The target was an RNA-binding protein from Bacteroidota.

Target sequence: MDNRGNNQTTLKEALKAMLEHYKLKGKLNQSRIRHQWEEMMGPSIANYTRDIKLYQGKLFIIIDSAPLRQELSYGKEKIKRLLNEQLGEEAIQEVIIR

Starting nanobody, numbered sequentially along the chain: QVQLVETGGGSVQAGDSLTLSCAASERSISGFKVGWYRQVPGKEREPVAALYPINGNTNYADSVEGRFTISRDNAKNTMYLRMSSLKPEDTAVYYCAAKELRYGGESKTYWGQGTQVTVSS

Here is the predicted structure of the unmutated complex.
């Protein structure tokens, strides 16, 4: 009866489950931001938004309009603050507009 | 718990201007999506104007574009609808609304009581 083998397997399974939960939470927050994007920004900005990605605390917003990218860059801190409030956590540390 | 109160409705003639006000109390609505809706008896309430929380972007119904302007004053916790070049078809009850955008909980829309606008030819 060797508990060391079972403990290693159980710890590995627990660590994998933790990593999967963290990854899943990141994808859930990304989906939540995408779902509310038009309500936050309006249809004009949403229509020019090519993609939204949340990766390791960085929110990438891909905008298909140079004037709009410049306008949104002035509001990056407000975007971060309001989206984190909506998510109920500090999921976003930096907003990157491309 | 946001209470919204509209003022400024009334009777005017075609071509006149009118400004509606909507004062919020209990909580600040500075981060909310705000808007004006209108309802003609026997028809559904329809959106008129919206003001989005991040960059102050606006959206208007086609029938009022260029004539109506939505705005807000966060210091007074109040939103406005400036209506110019009014037409008889603008006659309706006007409602303000404020929506708190949230995840993991219920997003809630708060409504005012409505104010009548009547435009005579």
């Amino acid at each position: 009866m060797d508990n060391r083998g079972n403990n290693q397997t159980t710890l590995k399974e627990a660590l994998k489950a933790m990593l999967e939960h963290y990854k899943l939470k990141g994808k859930l927050n990304q989906s939540r931001i995408r779902h509310q994007w038009e309500e936050m920004m309006g249809p004009s900005i949403a229509n020019y938004t090519r993609d939204i990605k949340l990766y390791q605390g960085k929110l990438f917003i891909i905008i298909d309009s140079a004037p709009l990218r410049q306008e949104l860059s002035y509001g990056k801190e407000k975007i971060k603050r309001l989206l984190n409030e909506q998510l109920g956590e500090e999921a976003i540390q930096e907003v990157i507009i491309r | 718990q946001v209470q919204l109160v509209e003022t400024g409705g009334g009777s005017v003639q075609a071509g006149d201007s009118l400004t509606l006000s909507c004062a919020a109390s209990e909580r600040s609505i500075s981060g909310f999506k705000v808007g004006w809706y209108r309802q003609v008896p026997g028809k559904e309430r329809e959106p008129v104007a919206a003001l989005y929380p991040i960059n102050g972007n606006t959206n208007y119904a086609d029938s009022v574009e260029g004539r109506f302007t939505i705005s807000r004053d966060n210091a007074k916790n109040t939103m406005y609808l400036r209506m110019s070049s009014l037409k008889p078809e603008d006659t309706a009850v006007y409602y303000c609304a404020a929506k708190e955008l949230r995840y993991g909980g219920e997003s809630k829309t708060y409504w005012g009581q409505g104010t009548q606008v009547t435009v005579s030819s």

All structures and binding changes described here were predicted by computation, and none was observed experimentally.

The first mutant changed Y to Q at position 52 and N to V at position 57, both in CDR2. Predicted binding was reduced relative to the starting design. Binder Y52 had lain against target residues E39 to P43, and N57 had hydrogen-bonded to the backbone of target M41. The mutant could not be docked reliably, perhaps because glutamine lacks the broad ring and valine has no hydrogen-bonding side chain.

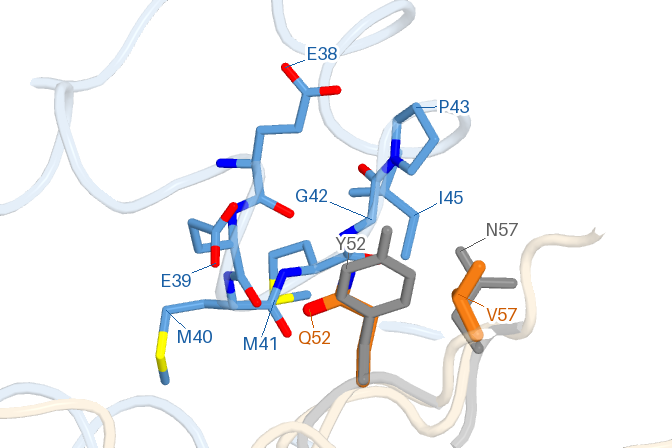
Y to Q at position 52 and N to V at position 57, overlaid on the earlier pose near target E38 to P43, with old side chains gray, new ones orange and target residues blue. In every panel, a dashed line is a polar contact in that particular model; the text counts only contacts that most of the models share.

The next combined P to E at position 53, N to K at position 59, L to Y at position 101 and Y to R at position 103. Predicted affinity was lower. Binder P53 and L101 had rested on target M40, while Y103 had packed and hydrogen-bonded at target R32 and Q86. The new pose was uncertain, but a charge beside M40 or an arginine facing R32 could have been unfavorable.

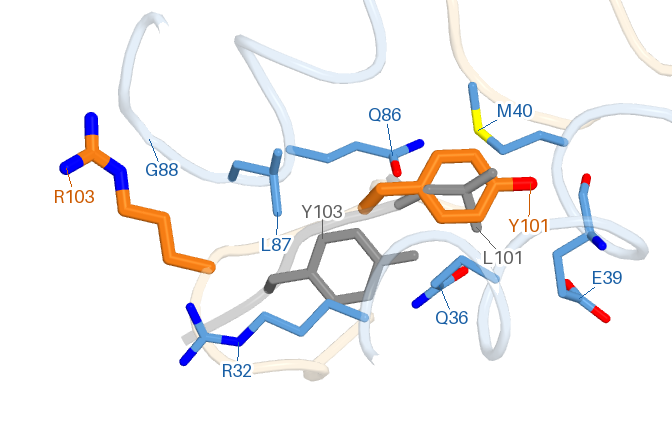
Y to R at position 103 and L to Y at position 101, overlaid on the earlier pose near target R32, Q36, M40 and Q86.

Changing K to Y at position 33, I to K at position 54, N to Q at position 55 and K to R at position 99 was predicted to diminish binding. Binder K33 and K99 had formed salt bridges with target E39, and I54 had sat among target M40, M41, I79 and L82. No dependable pose emerged. Removing a partner of E39 and placing lysine in a hydrophobic patch were both plausible costs.

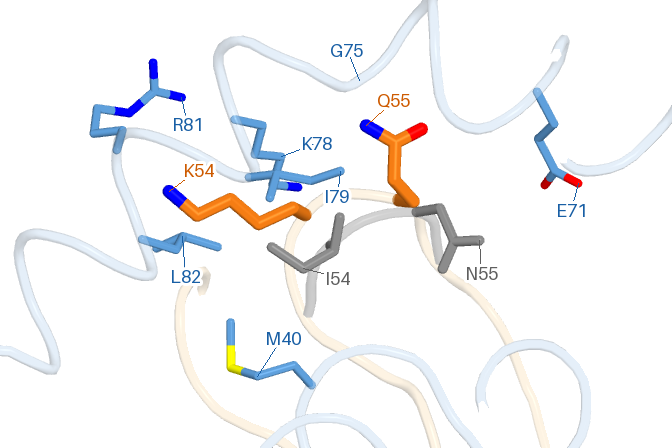
I to K at position 54 and N to Q at position 55, overlaid on the earlier pose near target M40, K78, I79 and L82.

With G to I at position 31 and Y to R at position 52, predicted affinity was lower. Binder G31 in CDR1 had only grazed target L82, so losing the Y52 ring seemed the likelier cause, although no trustworthy pose was available to check this.

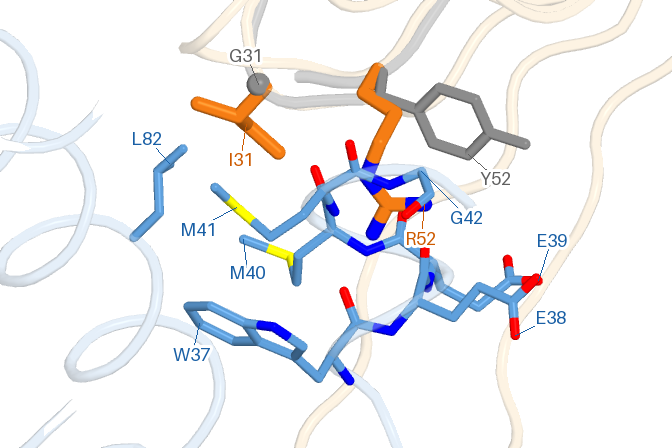
Y to R at position 52 and G to I at position 31, overlaid on the earlier pose near target E39 to G42 and L82.

Another mutant carried G to N at position 31, Y to G at position 52, I to L at position 54 and Y to W at position 103. Predicted binding was reduced, and its placement was unresolved. Glycine left no side chain to cover target E39 to P43, but the other mutations may also have contributed.

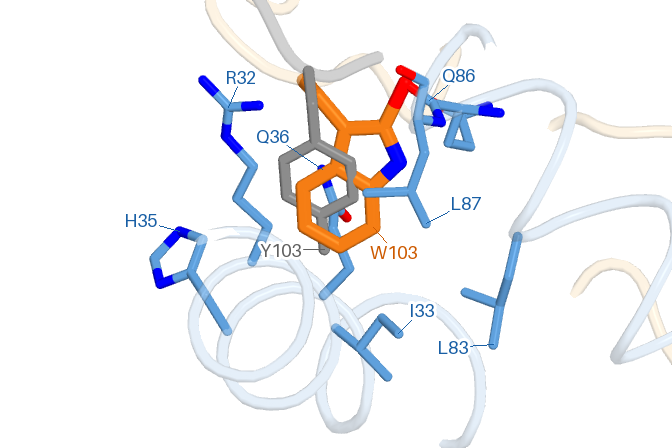
Y to W at position 103, with target R32, Q36, Q86 and L87.

After K to R at position 33 and Y to V at position 103, predicted binding was essentially unchanged, and the starting design remained the current lead. Binder R33 preserved the salt bridge to target E39. V103 lost the hydrogen bond to the target R32 backbone, but still packed on target R32, Q36, Q86 and L87, reached target I33 and kept the backbone hydrogen bond with Q86. An aromatic ring therefore appeared dispensable here.

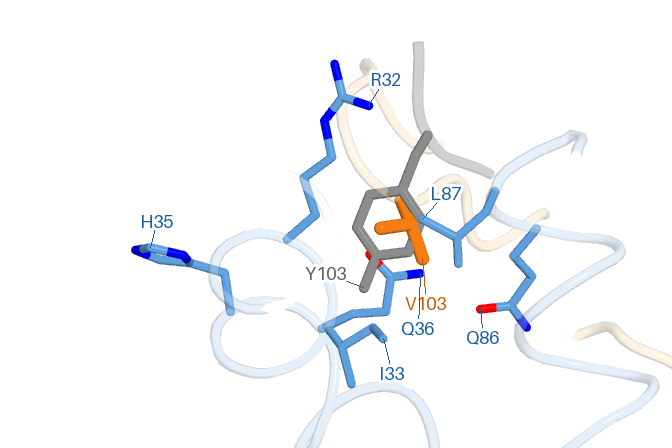
Y to V at position 103, with target R32, I33, Q36, Q86 and L87.

L to F at position 101 and G to P at position 105, both in CDR3, were predicted to boost binding, and this mutant became the current lead. Like the leucine, binder F101 packed on target E39 and M40, and nearby binder K99 now also packed on E39. Position 105 made no persistent contact before or after. The ring may have fitted better, or proline may have stiffened the loop; the two effects were not separated.

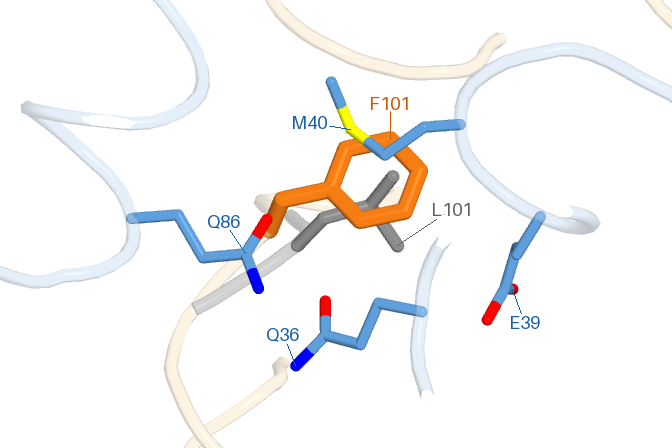
L to F at position 101, with target Q36, E39, M40 and Q86.

On this background, Y to F at position 52 with F to P at position 101 gave much lower predicted affinity and no reliable pose. The first removed only a hydroxyl from the ring beside target G42 and P43. The second took the ring away from target E39 and M40 and constrained the backbone, making it chemically the more disruptive.

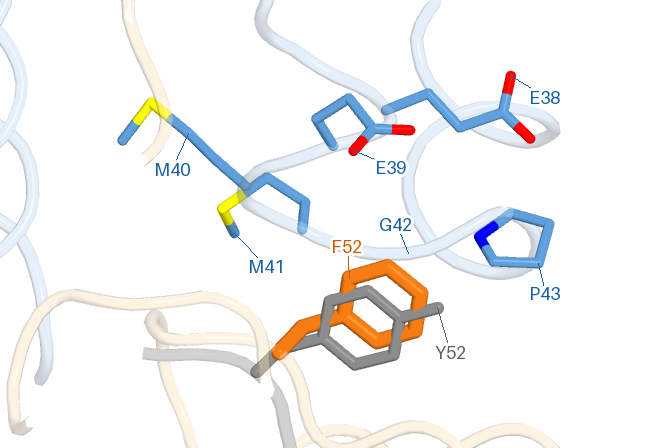
Y to F at position 52, with target E38 to P43.

The following mutant had Y to R at position 52, N to K at position 57, Y to R at position 103 and S to T at position 107. Predicted binding was sharply reduced. In the current lead, binder N57 and S107 hardly met the target, whereas Y52 packed around target M41 and Y103 on target R32. With the pose undetermined, replacing both rings with positive side chains was only a possible explanation.

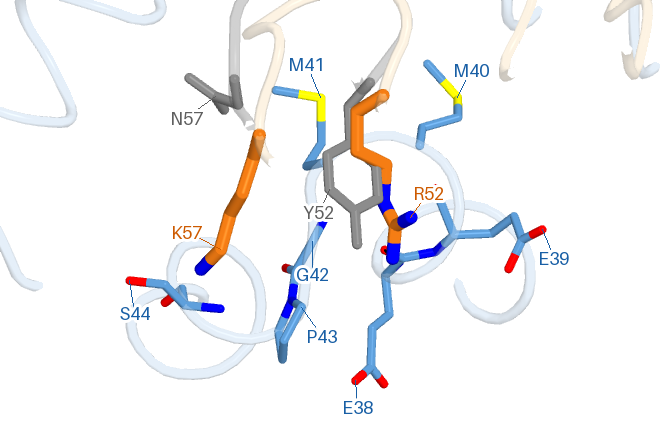
Y to R at position 52 and N to K at position 57, with target E38 to S44.

P to N at position 53 together with F to M at position 101 was predicted to diminish binding greatly. Both original binder residues had contacted target M40, and P53 had also touched target L82. The mutant was not placed with confidence; a polar residue and a flexible one may have covered this nonpolar surface less well.

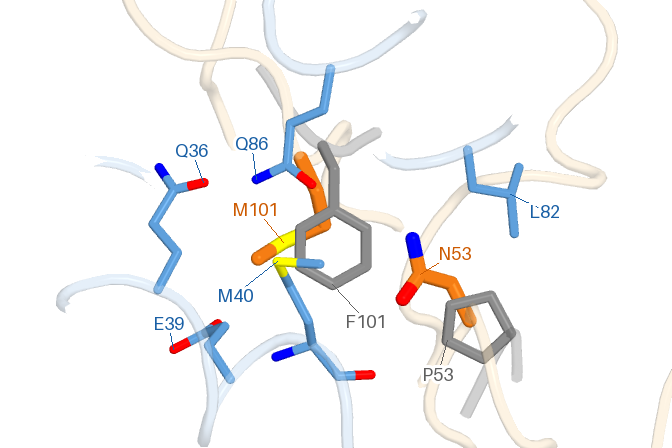
F to M at position 101 and P to N at position 53, with target E39, M40 and L82.

For N to H at position 57 and F to Y at position 101, predicted affinity was lower. Binder H57 gained packing on target I45, while Y101 extended to target Q36 and Q86 and hydrogen-bonded to target E39. However, binder K99 lost its salt bridge and packing with E39. The added hydroxyl may have displaced the lysine, trading a charge pair for a less valuable contact.

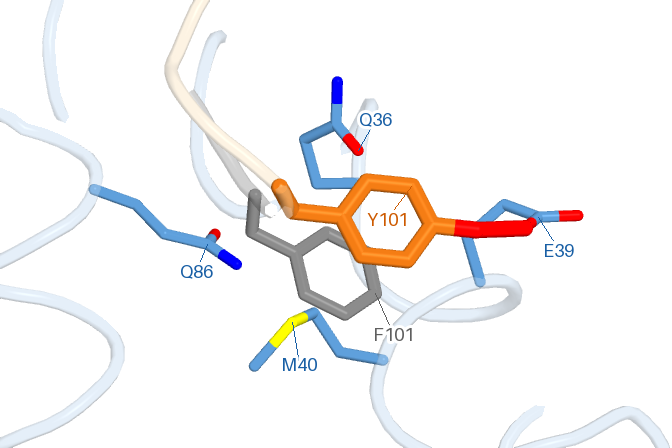
F to Y at position 101, with target Q36, E39, M40 and Q86.

Reverting F to L at position 101 while changing R to S at position 102 reduced predicted binding and left the pose uncertain. Binder F101 had covered target E39 and M40, and R102 had made a backbone hydrogen bond to target Q36. Serine could in principle retain that bond, so the smaller side chains or altered loop shape may have mattered more.

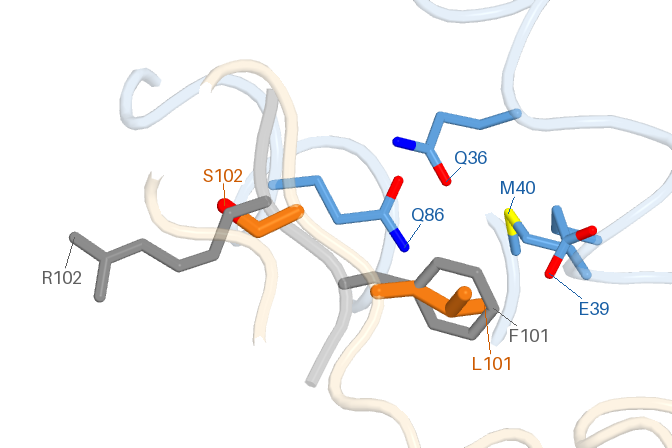
F to L at position 101 and R to S at position 102, with target Q36, E39, M40 and Q86.

Predicted affinity was far lower with F to A at position 101 and Y to N at position 103. These mutations removed the CDR3 rings that had lain on target E39, M40 and R32. Lost packing was a reasonable inference, though the model settled on no clear arrangement.

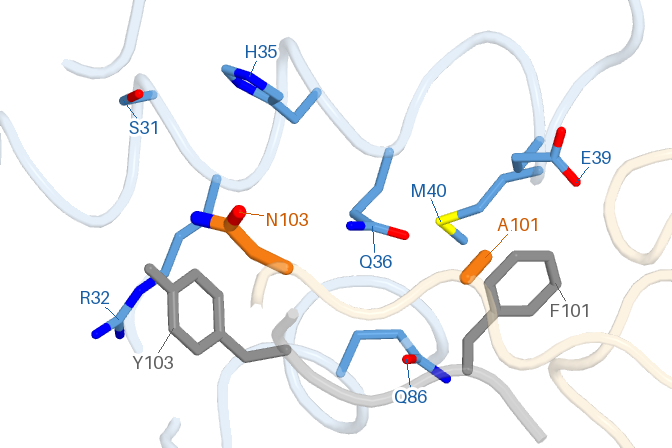
Y to N at position 103 and F to A at position 101, with target R32, Q36, E39 and M40.

A further mutant joined P to W at position 53, F to Q at position 101, Y to Q at position 103 and S to P at position 107. Predicted binding was greatly reduced, without a credible pose. Tryptophan may have crowded the place of binder P53 against target M40 and L82, while the glutamines offered less nonpolar surface than the rings they replaced.

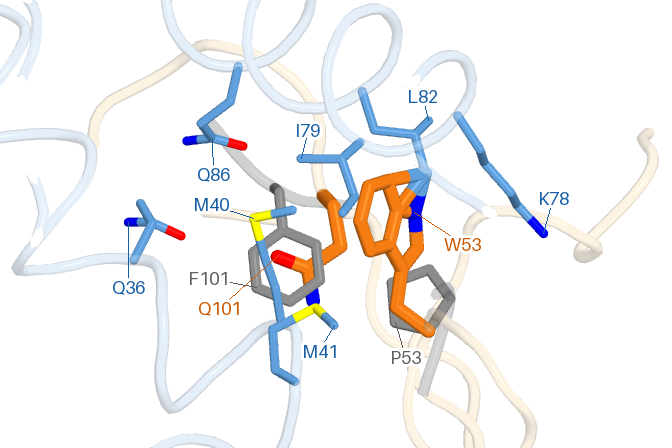
P to W at position 53 and F to Q at position 101, with target Q36, M40, L82 and Q86.

Y to M at position 52 and S to Y at position 107 were predicted to diminish binding severely. Methionine lacked the flat face that binder Y52 had presented to target G42 and P43, and tyrosine added bulk where S107 had just brushed target Q36. The mutant's orientation was too uncertain to distinguish these possibilities.

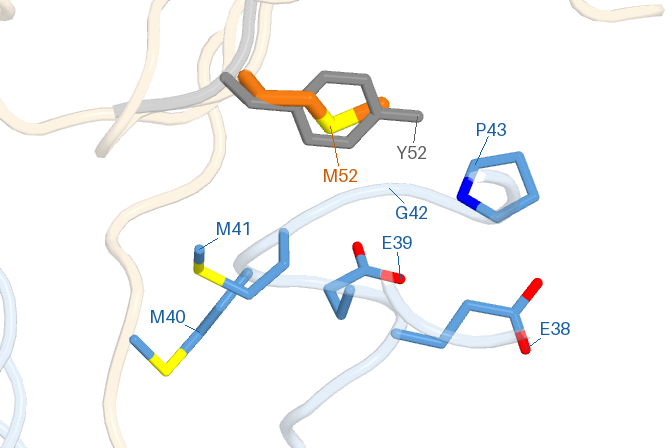
Y to M at position 52, with target E38 to P43.

With G to D at position 31 and G to L at position 104, predicted affinity was much higher, making this the current lead. Where glycine had offered almost nothing, binder D31 formed salt bridges with target K78 and R81, despite lying near the like-charged target E85. L104 only skimmed target Q86. Elsewhere, binder N57 gained packing on target I45 and R102 a hydrogen bond to the E85 backbone, while P53 left target M40. The salt bridges were the likeliest source of the gain, although L104 may have helped shape CDR3.

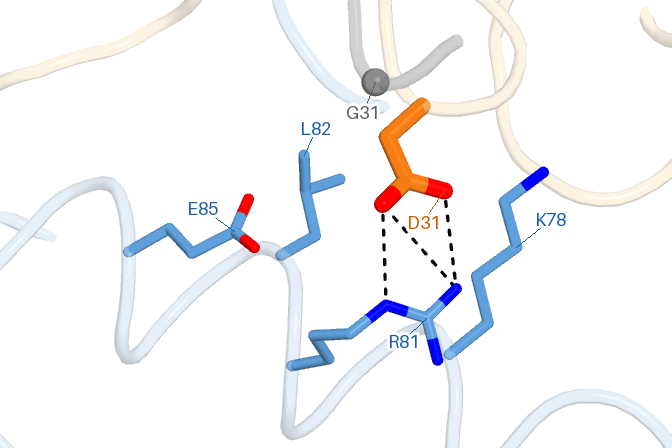
G to D at position 31, with target K78, R81, L82 and E85.

S to D at position 30 with I to L at position 54 left predicted binding about the same, and the pair was not adopted. Binder D30 scarcely reached target K78, losing the backbone hydrogen bond made by S30. L54 retained target M41, K78 and I79 but exchanged L82 for L72, and binder N57 slipped off target I45.

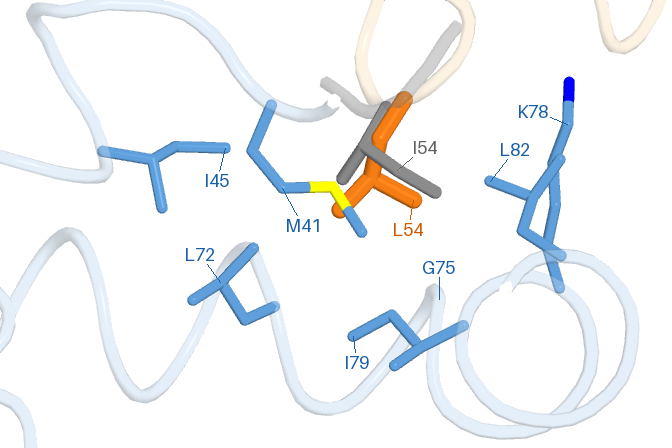
I to L at position 54, with target M41, L72, I79 and L82.

S to D at position 30 and I to L at position 54 were then combined with N to S at position 55 and N to S at position 57. Predicted binding was improved, and all four mutations entered the current lead. Binder N55 had contacted target E71, and N57 target I45; both serines instead hydrogen-bonded to the target M41 backbone. L54 now nestled among target W37, M40, M41, I79, L82 and L83, with a backbone hydrogen bond to M40. Binder Y52 and P53 regained M40, and D30 made a salt bridge and a backbone hydrogen bond with target K78. Since only the serines distinguished this mutant from the preceding one, their small size probably let CDR2 seat more closely.

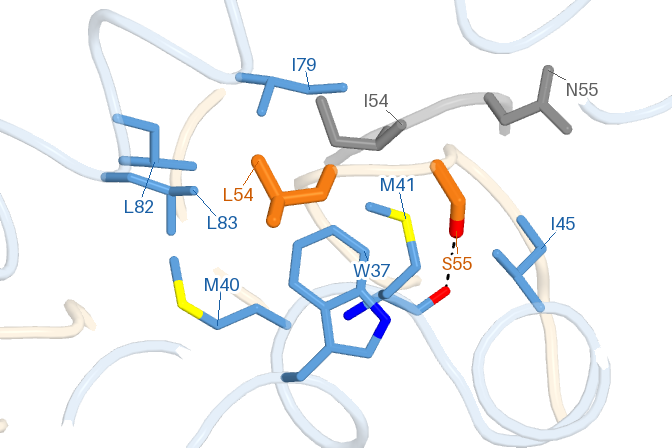
I to L at position 54 and N to S at position 55, with target W37, M40, M41, I45, I79 and L82.

D to N at position 31 and R to N at position 102 gave far lower predicted affinity. Binder N31 still packed on target L82 but lost the salt bridges to K78 and R81, and neighboring binder D30 also let go of K78. N102 lost the salt bridge, hydrogen bond and packing that R102 had made with target E85. Charge pairing along this helix thus appeared important, though the share of each mutation was unknown.

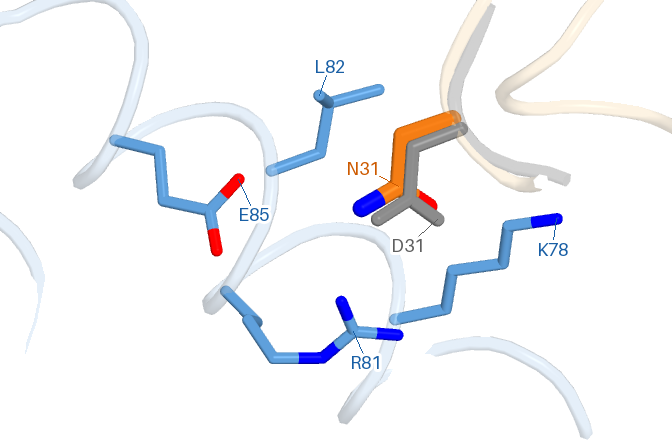
D to N at position 31, with target K78, R81, L82 and E85.

The best design overall was the lead carrying D30, D31, L54, S55, S57, F101, L104 and P105. Its interface was modelled with confidence, and its predicted affinity was much higher than that of the starting nanobody.

Final sequence: QVQLVETGGGSVQAGDSLTLSCAASERSIDDFKVGWYRQVPGKEREPVAALYPLSGSTNYADSVEGRFTISRDNAKNTMYLRMSSLKPEDTAVYYCAAKEFRYLPESKTYWGQGTQVTVSS

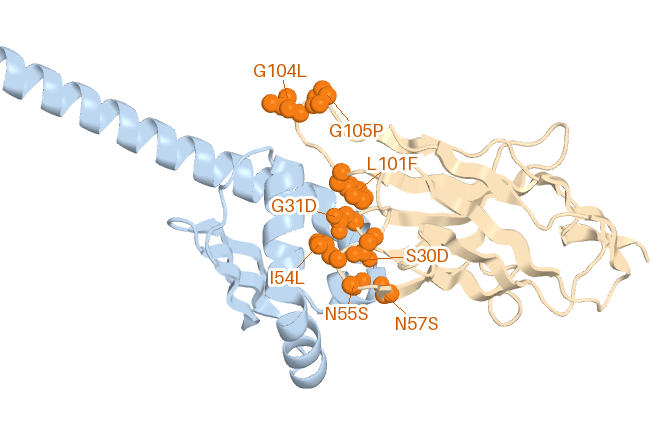
The whole final complex, with the target pale blue, the binder pale orange and side chains that differ from the start as orange spheres.

Overall, the predictions favored a hydrophobic center flanked by complementary charges. At the center, binder L54 filled the patch around target M40, M41, I79 and L82, supported by P53 and by small hydrogen-bonding residues at positions 55 and 57. Binder Y52 covered target E39 to P43, and F101 lay on E39 and M40. Around these, the preferred arrangement had acidic residues at binder positions 30 and 31 facing target K78 and R81, basic residues at 33 and 99 facing target E39, and arginine at 102 facing target E85. Binder position 103 needed to pack near target R32, for which tyrosine or valine appeared adequate.

The predictions disfavored mutants that replaced Y52, P53 or F101, put a charge at position 54, drew K99 away from target E39, or neutralized D31 and R102. Because mutations were always made in combination, these preferences were better supported for groups of residues than for any single position.